# Fitting a helical minibinder to a single-stranded DNA-binding protein

A protein surface that mixes charged and aromatic groups poses an awkward problem. A binder gains by burying greasy atoms, but pays for every charge it pulls out of water without supplying a partner. Here the surface belongs to a single-stranded DNA-binding protein from Chloroflexota, and the design is a 63-residue minibinder with two helices.

The target sequence: MSYQKITIVGNLGRDPEMRYTPGGQAVTNFSVASNRQYTSSTGEKVKETVWFRVSAWGRQAETVNQFLKTGSQVLVEGRLTPDKASGGPRIWTRQDGTPASSFEITAERVVFLGGRGDGSAPGGGPDNYQSAPMMDDGFEDEIPF

The starting binder: SLAEFEARVLARRQRIAAEREQRQRLREAGASGSQLAMFNMMDEADDMMEPFADEVDAKIYLQ

Folding the sequences together gives this model.
Amino acid sequence: MSYQKITIVGNLGRDPEMRYTPGGQAVTNFSVASNRQYTSSTGEKVKETVWFRVSAWGRQAETVNQFLKTGSQVLVEGRLTPDKASGGPRIWTRQDGTPASSFEITAERVVFLGGRGDGSAPGGGPDNYQSAPMMDDGFEDEIPF
Amino acid sequence: SLAEFEARVLARRQRIAAEREQRQRLREAGASGSQLAMFNMMDEADDMMEPFADEVDAKIYLQ
Repeated sequence: MSYQKITIVGNLGRDPEMRYTPGGQAVTNFSVASNRQYTSSTGEKVKETVWFRVSAWGRQAETVNQFLKTGSQVLVEGRLTPDKASGGPRIWTRQDGTPASSFEITAERVVFLGGRGDGSAPGGGPDNYQSAPMMDDGFEDEIPF
Repeated sequence: SLAEFEARVLARRQRIAAEREQRQRLREAGASGSQLAMFNMMDEADDMMEPFADEVDAKIYLQ
């Protein structure tokens, strides 16, 4: 028995795009940026961004397309989608001739974490989850109140 | 069909270009630090992810 699962938290880079396959099944595609920042052993601040291309299907596709927009924060749980030929990330050539590749996820679960770009007014307090406090002791994402 | 595929690609490219221009105008008008961070992320998404949408459309409208 083999198993693989990936869970990410990040923000959408663009509005989702929903389409219907010839068989009538809905699919919604969106991109999620997951950022990491750390200080290197030489004292340089390093910022890493990983982009994921996410596909959501069926009713989930409809829900994602309805409620998410650029800047929305989400948690995505799903499976890495391999390129059929290589078993790895999909590789393509950009219009300028340079190579590119992407990490792709077929979503099993999408949790809407909210964000300033989702159209709702942000609350004055934290999101009830410890995205900030578990990272260090200050729970107060500093947001007062 | 090929025509439907090409129309979707063109419309997407035009929309992305217009949005990129609007973000630039907002930067020049004095966007906040959090807005700038979001605009930079959106620019990067445009640069990195544009062919993904084209490939999905090809699978759907050229099949």

All structures and binding effects here are computed, not measured. Each mutant is made from the running best, initially the starting binder, and compared with it. Substitutions are always in the binder.

## The middle of helix 2

The starting binder has no reliably predicted position on the target, so its M42, F52 and D57 have no contacts to describe. Suppose we swap in M42Y+F52E+D57E: would that be an upgrade for binding? No, it is a predicted downgrade. This mutant also fails to settle on the target, so contacts cannot explain the difference. The starting binder remains the running best.

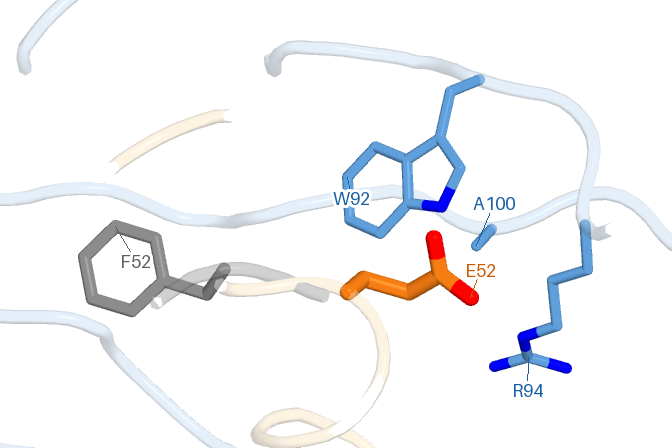
F52E near target W92, R94 and A100, with the old binder overlaid on the new pose, the old side chain gray, the new one orange and target residues blue. Throughout, dashed lines are the polar contacts of just the one model drawn; only those that persist from model to model count as bonds in the text.

I16V+E28Q+F52W changes two helix 1 residues along with position 52, again with no dependable earlier contacts. What is the expected effect? It is expected to enhance binding, and becomes the running best.

The binder now has a defined position, with its W52 against target N29 and R53. Binder V16 only grazes target R14, and Q28 makes no lasting contact. Tryptophan's broad ring suits the flat amide of asparagine and the flat charged end of arginine, making W52 a plausible contributor, though this mutant does not isolate it.

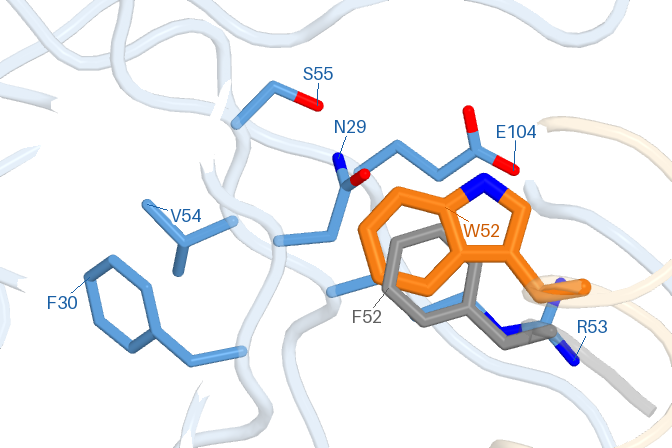
F52W among target N29, F30, R53 and V54.

Binder M48 lies against target S31, W51, R53, W92 and S102, with a backbone hydrogen bond to R53. Is M48F expected to be affinity-enhancing or affinity-reducing? It is expected to be enhancing, and is carried forward.

The ring keeps the hydrogen bond and most of the same neighbors, trading target W92 for target F52. Binder Q63 also reaches target P22. A rigid phenylalanine may fill this aromatic-rich spot with less loss of freedom than a flexible methionine.

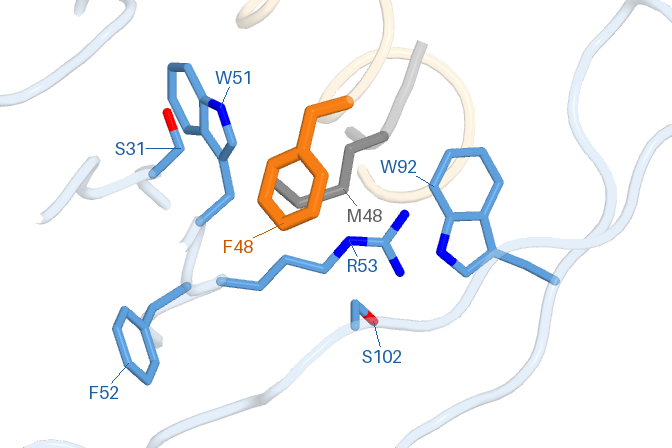
M48F with target S31, W51, F52, R53, W92 and S102.

## Around the target's arginines

On helix 1, binder R8 forms a salt bridge with target E17 but sits near the positive charge of target R19. Is R8E neutral as far as binding goes? No, it is predicted to be detrimental, and R8 stays.

The glutamate does pair with target R19, and binder F48 picks up target W92. However, binder A53 loses its backbone hydrogen bond to R19, and binder V56 leaves target R19 and N29. The new salt bridge may draw R19 away from helix 2, besides giving up position 8's link to E17.

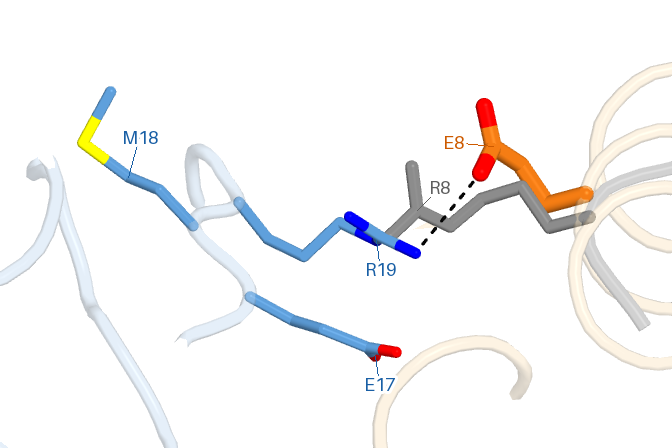
R8E beside target E17, M18 and R19.

Binder W52 now rests on target N29, R53 and V54. Does W52N affect how the binder binds? It seems to: predicted binding weakens, so the tryptophan is kept.

The binder shifts, with N52 touching target R90 and hydrogen-bonding to target E104. Contacts appear at target G13, R14 and E17, but binder F48 loses target S31 and F52. A small polar side chain probably cannot replace the ring that helps hold this helix in place.

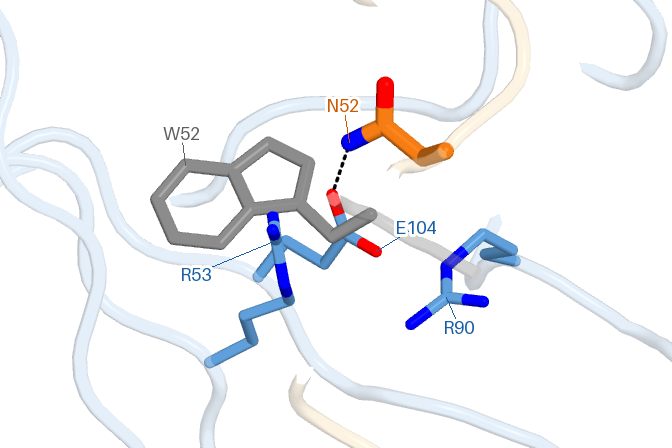
W52N with target R53, R90 and E104, the old binder overlaid on the new pose.

Binder D46 lies against target R14 and forms a salt bridge with it, Q63 touches target P22, and A37 has no regular partner. If A37S+D46W+Q63D were the only difference from the running best, would binding remain the same? No, it is predicted to decrease sharply, and the mutant is dropped.

It can no longer be placed reliably on the target. Removing the acid that pairs with R14 is a reasonable suspect, but the other substitutions may share the blame.

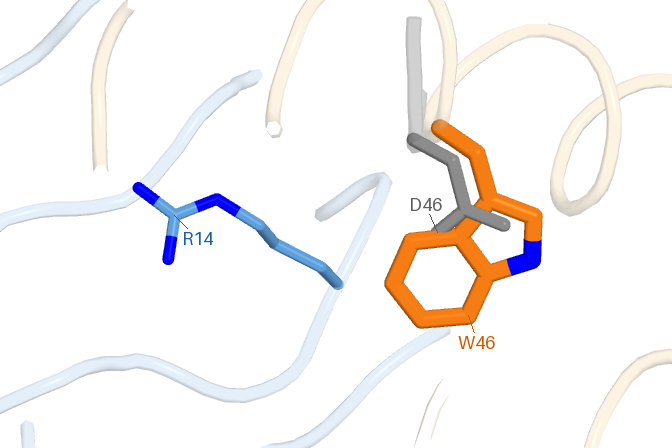
D46W next to target R14.

Binder E19 also pairs with target R14, Q28 has no steady partner, and F48 occupies the patch around target W51 and R53. Would swapping in E19Q+Q28E+F48M be an upgrade? No, the prediction is more of a wash, and the running best stands.

Q19 loses the salt bridge, but binder E50 takes up R14, while E28 stays clear of the target. M48 touches target W51, R53, W92 and S102 without the backbone hydrogen bond. Since phenylalanine beat methionine when changed alone, the accompanying substitutions may offset its loss here.

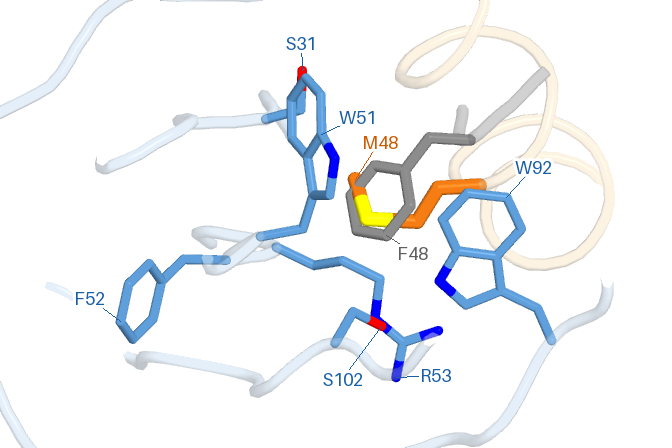
F48M among target S31, W51, F52, R53, W92 and S102.

## Along both helices

Binder S34, early in helix 2, has no persistent contact with the target. What should we expect from S34G? It is expected to have essentially no effect on binding, and is not carried forward. Glycine finds no partner either, and its extra flexibility appears to be tolerated here.

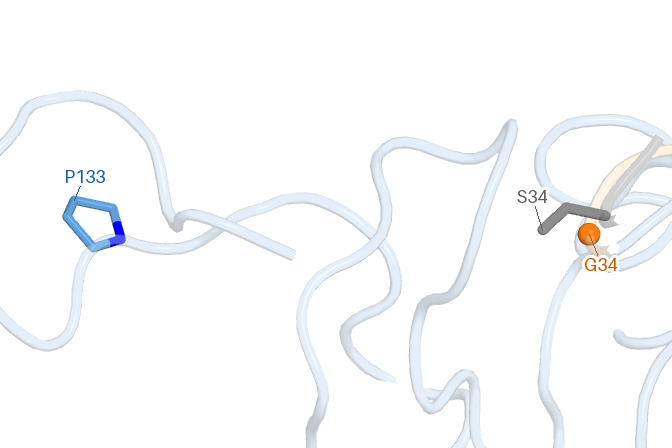
S34G with target P133.

S34Q+W52Q+V56E changes that same free serine, the tryptophan on target N29, R53 and V54, and a valine touching target R19 and N29. Is the combination expected to enhance or reduce affinity? It is expected to reduce it, and is set aside.

Q34 remains free. Q52 meets target R53, R90 and W92 and hydrogen-bonds to target S102, while E56 merely brushes target R19 and R53. Binder F48 loses its backbone hydrogen bond. As with W52N, an amide seems a poor replacement for the ring, although V56E could also contribute.

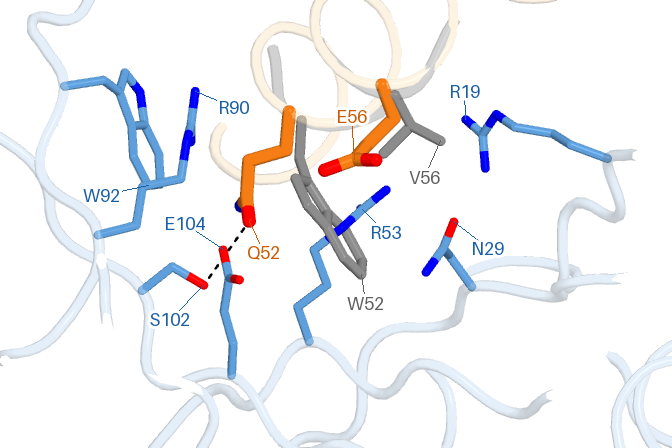
W52Q and V56E with target R19, N29, R53, R90, W92 and S102.

Binder R23, on helix 1, sits close to target R14, positive beside positive. Is R23Q a neutral change? No, it is predicted to be strongly detrimental, and R23 stays.

The mutant has no dependable docked position. Removing a repulsion would ordinarily help, so the contacts do not explain this result.

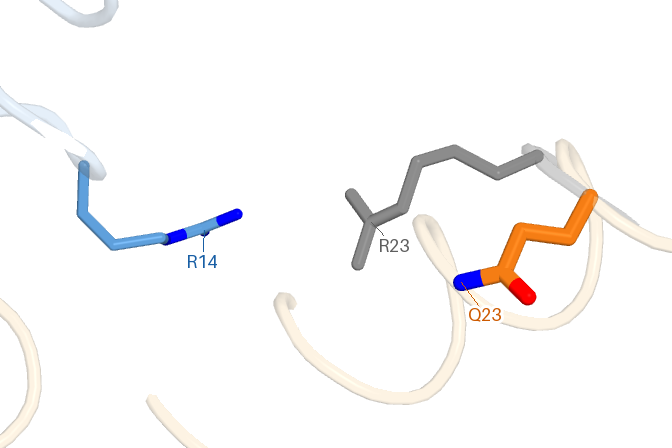
R23Q near target R14, with the mutant overlaid on the earlier design's pose.

## Beside target W51 and W92

Binder P51 leans against target W92. Does P51W affect binding? It seems to: modelled binding weakens greatly, and the proline is retained.

No trustworthy arrangement of the complex emerges. Proline's compact ring often stacks well on tryptophan, and it can also bend a helix. A bulky replacement could spoil either the fit or the local shape.

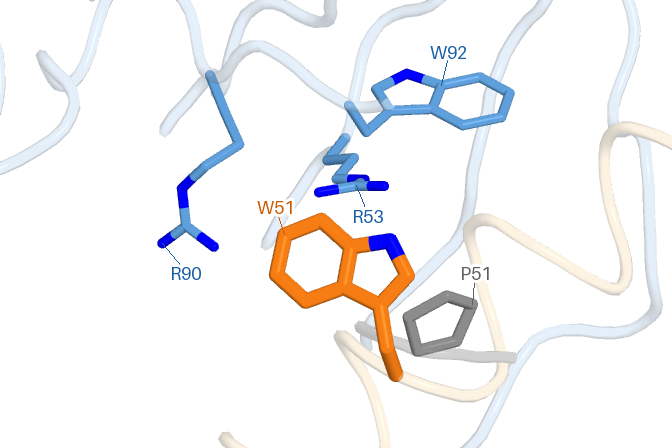
P51W beside target R53, R90 and W92.

Binder D47 skims target W92, F48 sits in the patch around target W51 and R53, and Y61 touches target R19. With D47F+F48V+Y61Q as the only difference, would binding stay the same? No, it is predicted to fall steeply, and the mutant is discarded.

The binder loses its defined position. Valine is short and unfavorable in helices, so it may fail to fill the space left by F48, but its effect cannot be separated from the others.

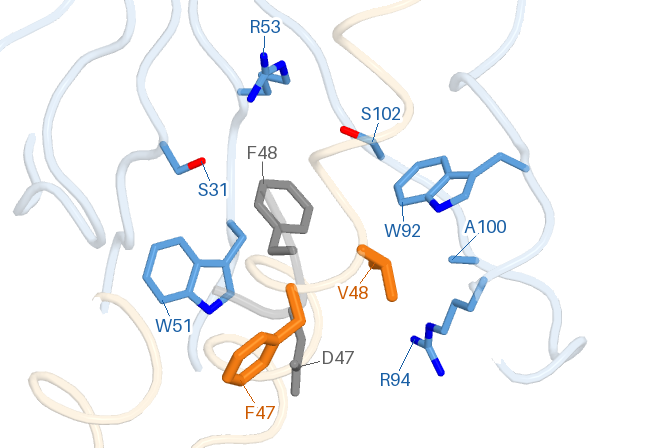
F48V and D47F with target S31, W51, R53, W92 and R94.

Binder M41 touches target W51, A45 nestles against target G13, R14 and W51, and E55 forms a salt bridge with target R90. Suppose we introduce M41S+A45V+E55F: is that an upgrade? No, it is a large predicted downgrade, leaving the running best unchanged.

Again the placement is uncertain. Serine offers less greasy surface, valine may crowd a tight spot, and phenylalanine cannot form the salt bridge. Any of these could matter.

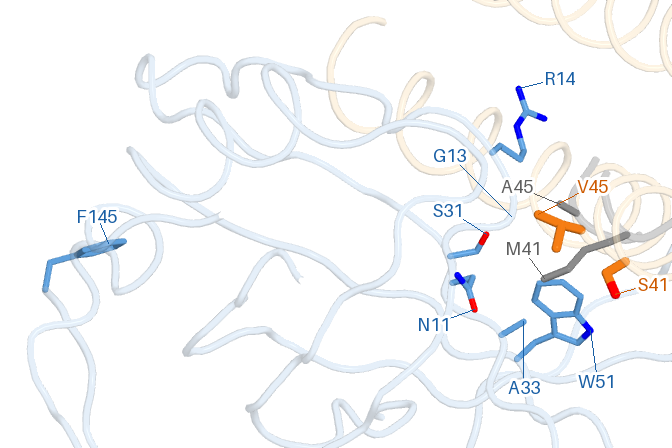
A45V and M41S near target G13, R14, S31 and W51.

## Facing target E17 and R19

Binder A53 makes a backbone hydrogen bond to target R19. What is the expected effect of A53L? It is expected to enhance binding greatly, and becomes the running best.

Leucine lies against target E17, binder M41 gains target G13, and binder E50 pairs with target R14. In exchange, binder R12 loses its salt bridge to E17, and V56 leaves target R19 and N29. Even charged side chains have nonpolar stems, and leucine probably covers a part of E17 that alanine cannot reach.

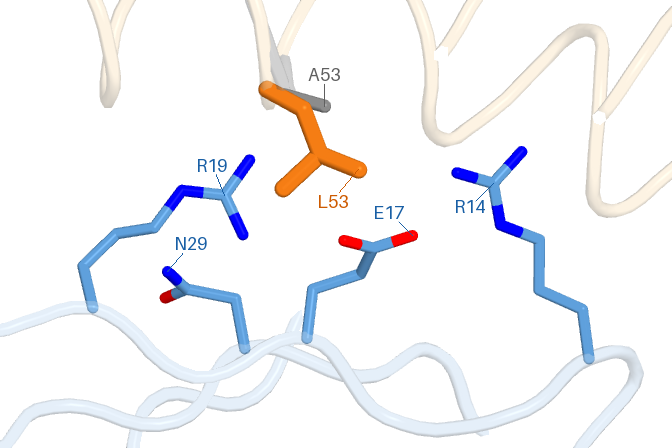
A53L among target R14, E17, R19 and N29.

Near the end of helix 2, binder I60 rests on target R19. Is I60S expected to enhance or reduce affinity? It is expected to reduce it severely, so I60 stays.

Serine makes only glancing contact with target R19, Y20 and P22. The likely loss is hydrophobic cover for the arginine's long stem.

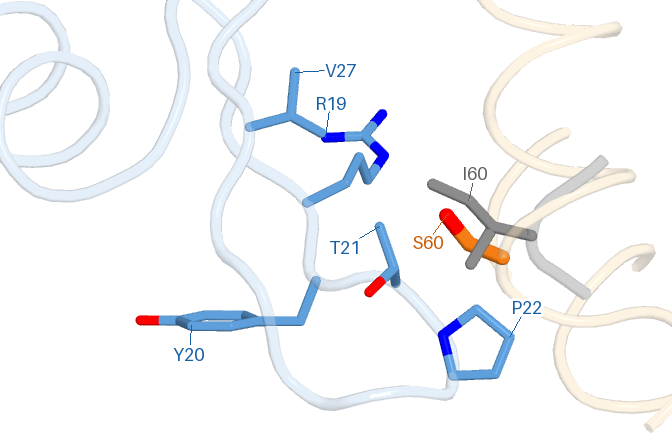
I60S with target R19, Y20, T21, P22 and V27.

Binder R15 forms a salt bridge with target E17 while lying near the like-charged target R14. Is R15N neutral for binding? No, it is predicted to be detrimental, and is not kept.

Asparagine makes no lasting contact with the target. The salt bridge appears to be worth more than the nearby repulsion costs, and asparagine may also weaken the helix.

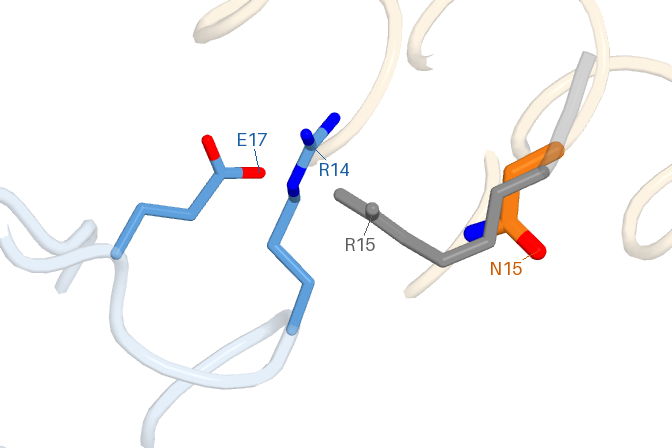
R15N beside target R14 and E17.

## The whole interface

The best design overall carries I16V+E28Q+M48F+F52W+A53L. It is predicted to bind far better than the starting binder, with a confidently modelled interface.

Its sequence: SLAEFEARVLARRQRVAAEREQRQRLRQAGASGSQLAMFNMMDEADDFMEPWLDEVDAKIYLQ

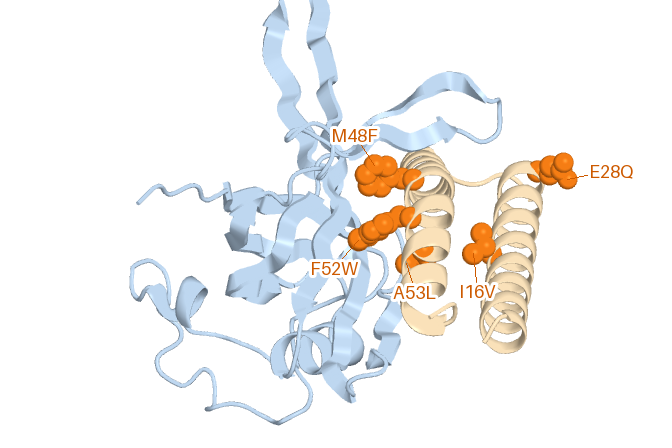
The final complex, with the target pale blue, the binder pale orange and side chains that differ from the start as orange spheres.

The predictions favor an interface carried by helix 2, with two aromatic rings on the target's strands: phenylalanine at binder position 48, by target W51 and R53, and tryptophan at 52, by target N29 and R53. They also favor sizeable aliphatic side chains against charged target residues, with leucine at 53 on E17 and isoleucine at 60 on R19. Proline at 51 suits target W92. Binder M41 and A45 cover target W51, though neither is tested alone.

Around this core, binder acids meet target arginines: D46 and E50 pair with R14, E55 with R90, and D57 with R19. Yet the predictions also favor keeping the binder's arginines at 8, 15 and 23, even where they approach like charges. They argue against amides at 52, serine at 60, tryptophan at 51, and removing a helix 1 arginine simply because it looks repulsive.